The target, a Bro-N domain-containing protein or one domain of it: MSKINFDDYNFEVISVETTGSYLLTLNKNSLTFDKSIAEALGYTSHVKPLLDRENKVFAIQACKANSLKSIPFSKPESQQKGSIKMQYGAIRNILRSLMGDKWKEEMRYQFKGDLIPDKKAMIFELEKFEELLPFISRNTK

The starting design, a 67-residue minibinder: MKYSPKEERLIEIIEEFVDDLLDLFFGEPNVYLSNGGKLDPENKEQRDFLIEMIEEFIYKVRRVLEQ

The site centred on the target's short K85–M86 strand and neighbouring Q87. Around these lay the N27–S30 loop, the P72–K75 loop and a stretch bearing F135, I136 and R138. The binder met this surface with two helices and the loop between them. All structures and binding effects described here were predicted, and none was measured. Each design was made from the parent sequence, the best obtained up to that point, and compared with it.

The first design combined S34E and E55D. The backbone of the binder's loop residue S34 had hydrogen-bonded to target Q87, while E55, in the second helix, lay against target I136 and paired with R138. The design outperformed the start in silico and became the parent sequence. D55 kept the old contacts, and E34 added packing on target Y88 and hydrogen bonds to the backbone of G89 and A90. A carboxylate suits exposed backbone amides, although either replacement could have supplied the gain.

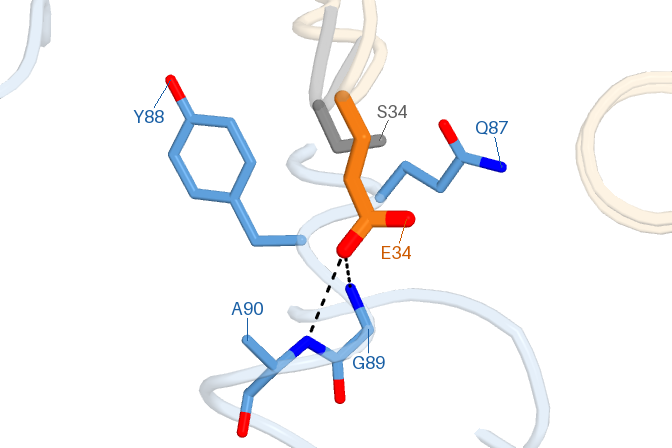
S34E beside target Q87, Y88, G89 and A90, with the old side chain gray, the new one orange and target residues blue. These views use one predicted model apiece and draw its polar contacts as dashes; the text goes by what most predictions agree on, which may be fewer bonds.

V31D and F49R came next. V31, in the loop, had only grazed target K85, whereas F49, in the second helix, rested on target S30, K85, M86 and Q87. The modelled interaction became much weaker, and the pose shifted. D31 found no steady partner, and R49 lost M86 and brought positive charge near K85. Repulsion and lost aromatic packing probably contributed.

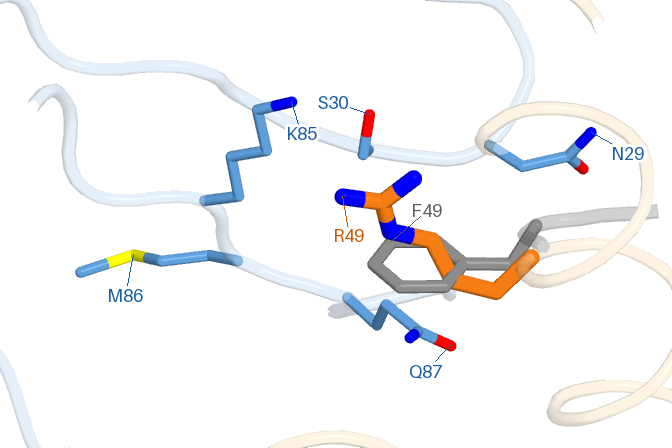
F49R with target N29, S30, K85, M86 and Q87.

E34S removed the glutamate lying against target Y88, while E42D altered a loop residue with no steady contact. The design ranked about level with the parent sequence and was not kept. S34 hydrogen-bonded to the target backbone at Y88 and G89, so a small polar residue apparently could also serve here.

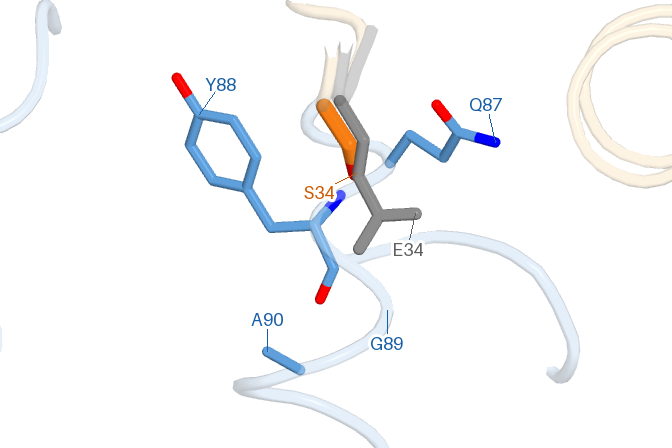
E34S with target Q87 through A90.

E56D and Y59K changed two second-helix residues that touched target F135, with E56 also forming a salt bridge to target K85. This design scored below the parent sequence. Both new residues still met F135, but the shorter D56 lost the bridge and K59 sat near target R108. Either electrostatic change could have been costly.

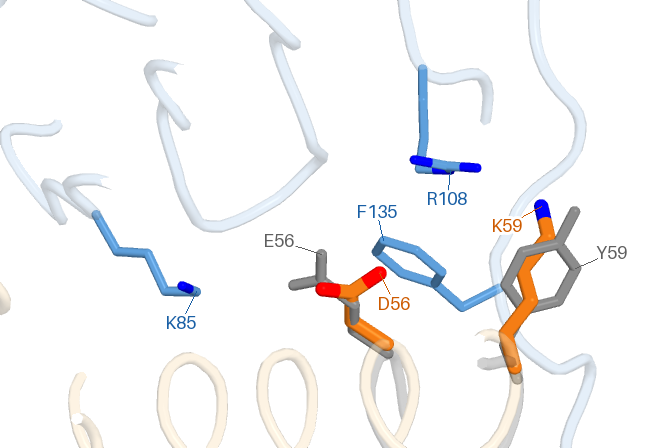
Y59K and E56D with target K85, R108 and F135.

Another design paired E34G, at the contact with target Y88–A90, and E45S, at a second-helix residue that only brushed target Q87. It underperformed in silico. S45 gained a hydrogen bond to Q87, but G34 kept only a faint contact with Y88, and binder N30 lost its hold on target K75, Q80 and K85. Glycine may have loosened the loop as well as removing side-chain bonds.

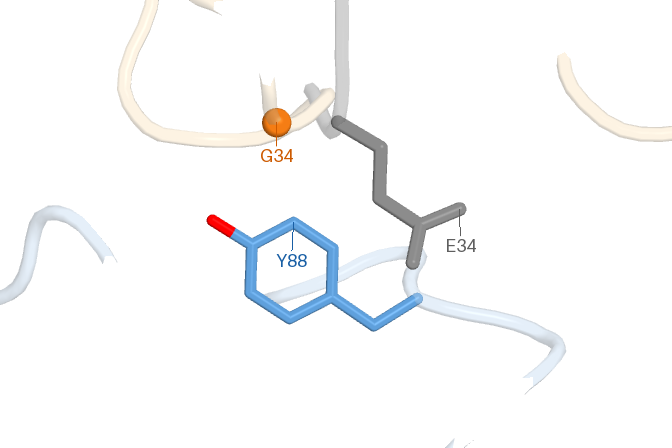
E34G near target Y88, with the old binder laid onto the new pose.

E16Q, L33V and F49H were made together. E16, in the first helix, had touched target G82 and bonded to the S83 backbone, while loop residue L33 and the F49 ring both lay on target Q87. The design ranked worse. Q16 and V33 made only marginal contacts, and H49 bonded to the target's N29 backbone but left S30, K85 and M86. The loss may have been spread over all three positions.

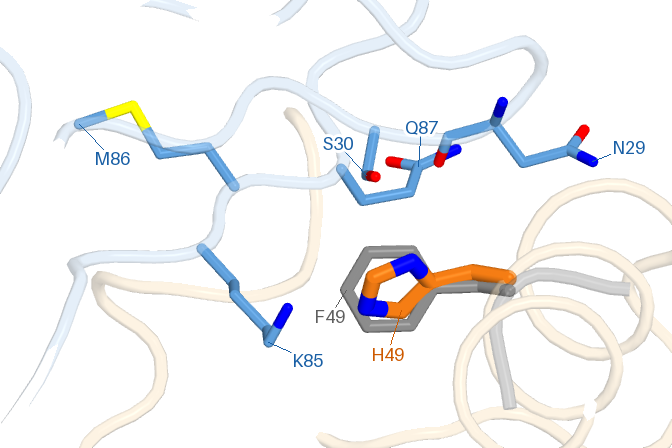
F49H with target N29, S30, K85, M86 and Q87.

N30Y and E52Q followed. The binder's loop residue N30 had contacted target K75, Q80 and K85. E52, in the second helix, nestled against target N27, N29 and F135 and hydrogen-bonded along K28–S30. The modelled interaction weakened. Y30 lay on target P72 instead, and Q52 lost the bonds to S30. An amide probably matched this loop's hydrogen-bond donors less well than a carboxylate, though N30Y may have shared the cost.

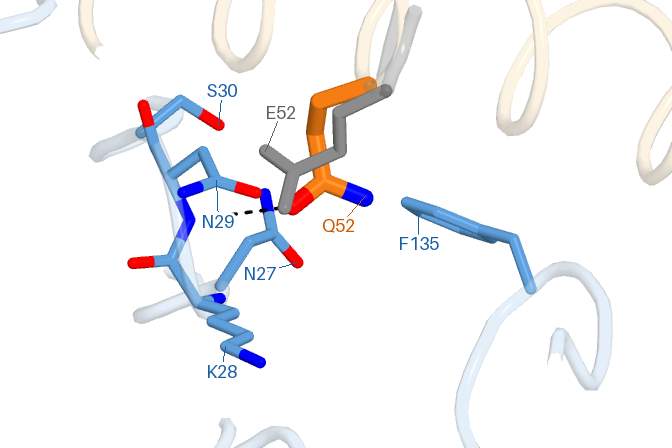
E52Q with target N27–S30 and F135.

In the design carrying L33M, Y59Q and R62I, the old residues had met target Q87, F135 and, faintly, I136, respectively. It scored below the parent sequence. M33 and Q59 kept their partners, but I62 had none, binder D55 and I58 came off I136, and the D55 bridge to target R138 disappeared. This end of the second helix seemed less well seated.

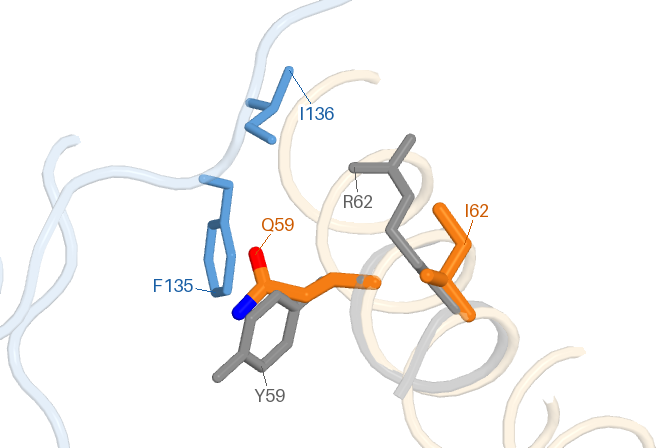
Y59Q and R62I with target F135 and I136.

V31R alone replaced the loop valine that grazed target K85. The modelled interaction grew stronger, and this design became the parent sequence. R31 lay along target K75 and hydrogen-bonded to the backbone of F73 and S74, while binder N30 gave up its contacts with K75, Q80 and K85. Arginine's reach and its donor groups probably let it engage backbone carbonyls inaccessible to valine.

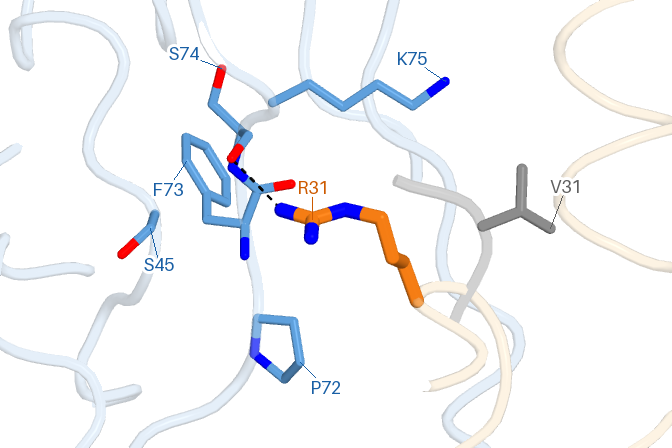
V31R with target S45 and P72–K75, with the old binder laid onto the new pose.

E34V, E45N and E52H removed glutamates that had, in turn, bonded to target G89, brushed Q87 and gripped the K28–S30 loop. The design ranked far worse. Its placement on the target was too uncertain for contacts to be read, though losing two hydrogen-bonding anchors together was a plausible cause.

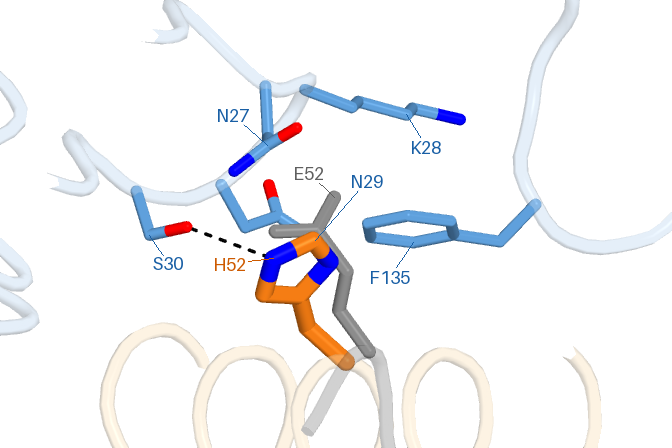
E52H with target N27–S30 and F135.

R31V, E52T and E56W altered the residues engaging the target's F73–K75 loop, its N27–S30 loop, and K85 and F135, respectively. This design scored far below the parent sequence and also lacked a reliable pose. Polar partners for several parts of the site had gone at once, so no single cause could be identified.

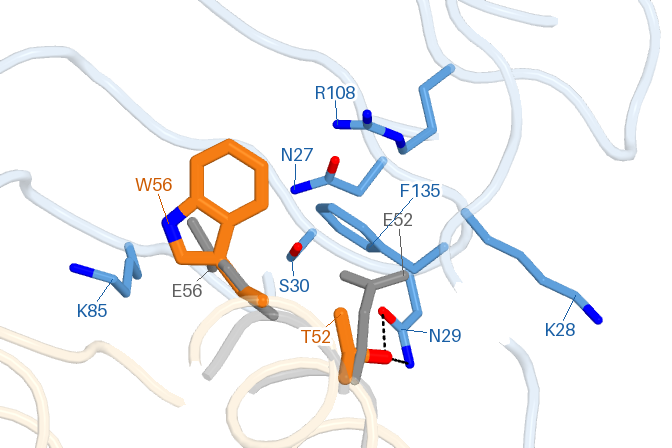
E52T and E56W with target N27–S30, K85, R108 and F135.

F49I and E52D shrank the ring over the target strand and the acid in the target's N27–S30 loop. The design underperformed by a wide margin in silico. I49 retained only Q87, and D52 only N29. Hydrophobicity and charge were preserved, which suggested that shape or reach mattered too.

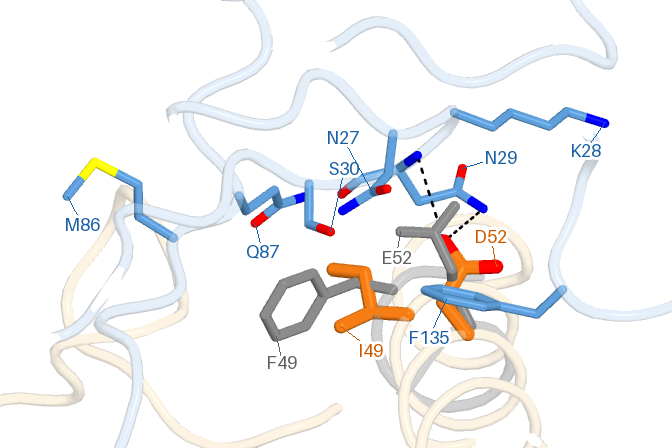
E52D and F49I with target N27–S30, M86, Q87 and F135.

E34F was tried alone, at the glutamate that lay on target Y88 and bonded to the G89 backbone. It ranked worse. F34 still leaned on Y88 but could not make the hydrogen bond. Since serine had been tolerated and glycine had appeared in a poorer design, the position seemed to reward polar bonding more than bulk.

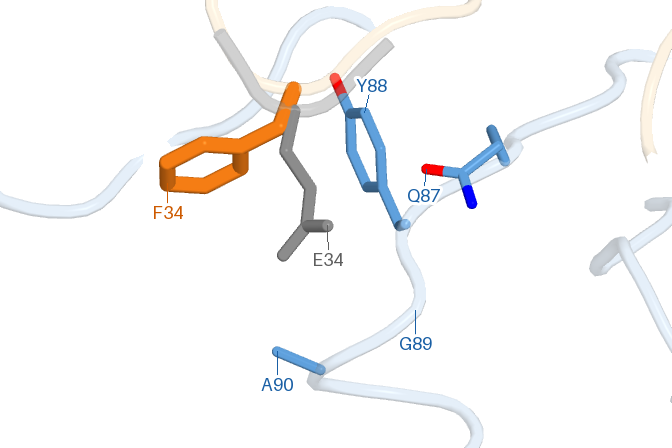
E34F with target Q87 through A90.

E15L and E45Q changed residues with only glancing contacts to target K81 and Q87, and were joined by E52Q at the N27–S30 loop. The modelled interaction was much weaker. L15 had no steady partner and Q45 stayed marginal, while Q52 lost the bonds to the S30 backbone and N29 side chain. The missing carboxylate was again a suspect, although removing three acids may also have reduced attraction to this lysine-rich site.

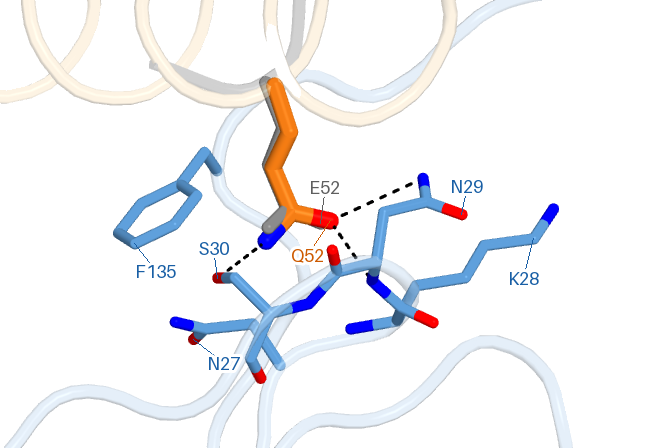
E52Q among target N27, K28, N29, S30 and F135.

F49K and Y59L replaced the aromatic residues resting on the target strand and on F135. The design fell far below the parent sequence in the ranking, with no dependable pose. Lysine, like arginine earlier, might have been repelled by target K85, but no contacts were available to confirm this.

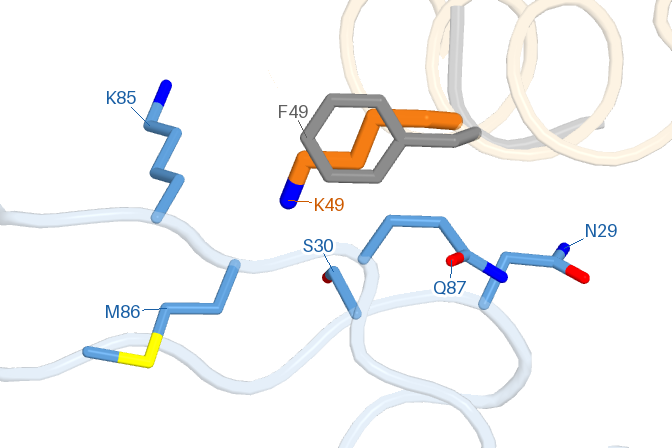
F49K with target N29, S30 and K85–Q87, with the variant laid onto the earlier design's pose.

D23E lengthened a first-helix acid paired with target K75, and E52A truncated the glutamate bonded to target K28–S30. The design scored far lower. E23 kept the salt bridge, whereas A52 hardly reached N29, which pointed to the lost hydrogen-bond network as the likelier cause.

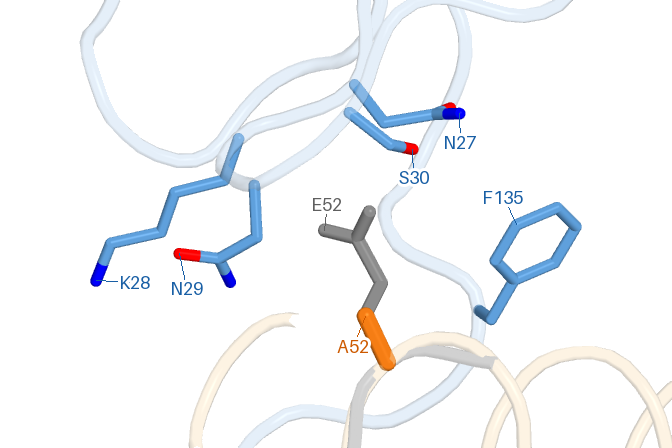
E52A with target N27–S30 and F135.

R31V, D55E and Y59F changed the partners of target F73–K75, of I136 and R138, and of F135, respectively. This design ranked far worse. E55 and F59 preserved their contacts, but V31 left the loop and merely skimmed target K85. Binder N30 recovered its bonds to target Q80 and K85, apparently without making up the difference. The result agreed with the earlier benefit of R31, though the subtler replacements may also have counted.

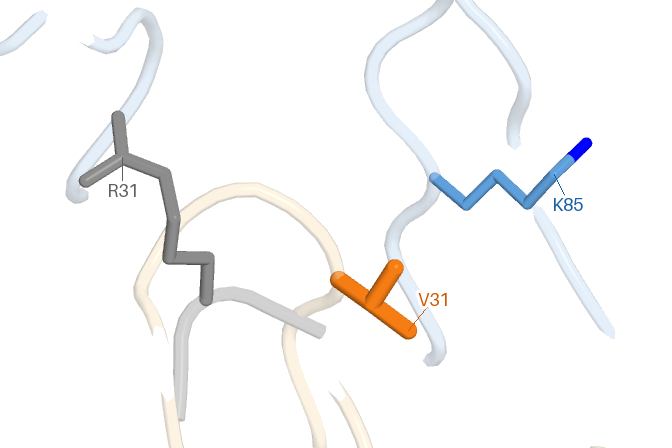
R31V near target K85, with the old binder laid onto the new pose.

E8K, D19S and Y32V were combined. In the first helix, E8 had no steady contact and D19 formed a salt bridge with target K81, while loop residue Y32 lay on target K85 and paired backbone to backbone with Q87. The design outperformed the parent sequence in silico and took its place. S19 still touched K81 and hydrogen-bonded to target K75, and V32 kept the backbone pairing. Valine favors extended backbones, which may have helped, but binder E56 lost its bridge to K85 and the contacts did not clearly explain the gain.

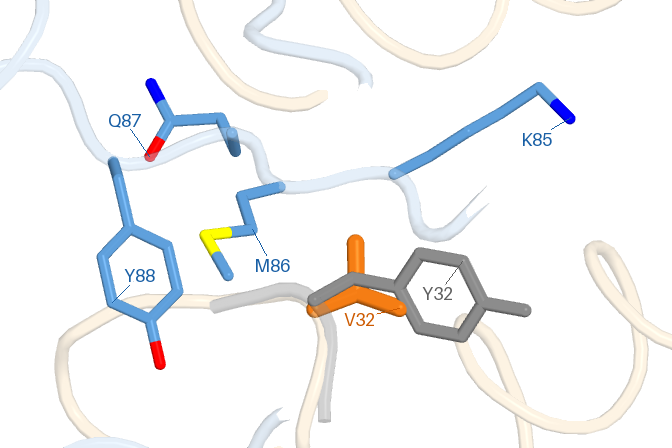
Y32V with target K85, M86, Q87 and Y88.

E45Y, Y59L and R62W altered the residue on target F135, Y59, and two that only skirted target Q87 and I136. The design scored below the parent sequence. L59 still met F135, but the new aromatic rings found no firm contact. Binder E16 and D20 lost their salt bridges to target K85 as E56 regained its own, so the added bulk seemed to bring nothing in return.

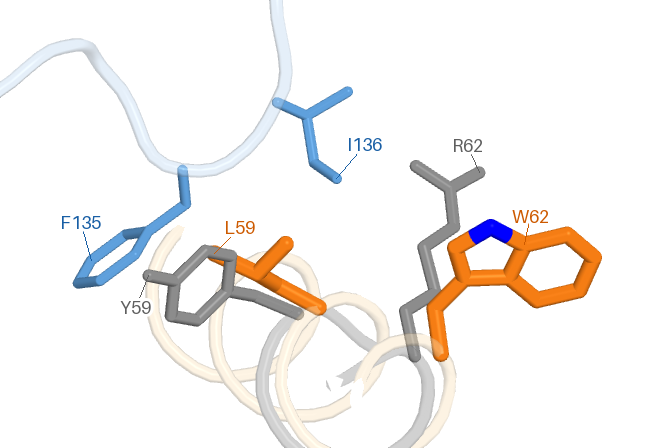
Y59L and R62W with target F135 and I136.

The best design overall carried E8K, D19S, V31R, Y32V, S34E and E55D. It ranked far better than the start and had a confidently predicted interface. Its sequence was: MKYSPKEKRLIEIIEEFVSDLLDLFFGEPNRVLENGGKLDPENKEQRDFLIEMIDEFIYKVRRVLEQ

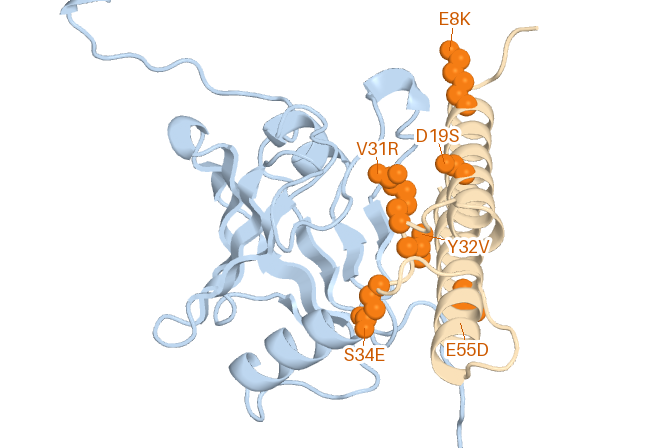
The final complex, with the target pale blue, the binder pale orange and side chains that differ from the start as orange spheres.

The predictions favored a binder that hydrogen-bonded to the target's exposed loop backbone. The best-isolated evidence supported arginine at binder position 31, reaching the F73–K75 loop, and a polar side chain at 34, glutamate or serine, beside G89. Glutamate at 52 appeared to anchor the N27–S30 loop, and phenylalanine at 49 to cover M86 and Q87. Every design that changed either ranked worse, although each carried other replacements. The same held for tyrosine at 59, against target F135.

Around this core, the favored design placed acids at binder positions 16, 20, 23 and 55 opposite target K85, K75 and R138, and isoleucine at 58 against I136. Position 32 kept its backbone pairing with target Q87 without needing a ring. The predictions argued against shortening or neutralizing E52, putting a positive or smaller side chain at 49, making 34 nonpolar, or placing lysine at 59 near target R108.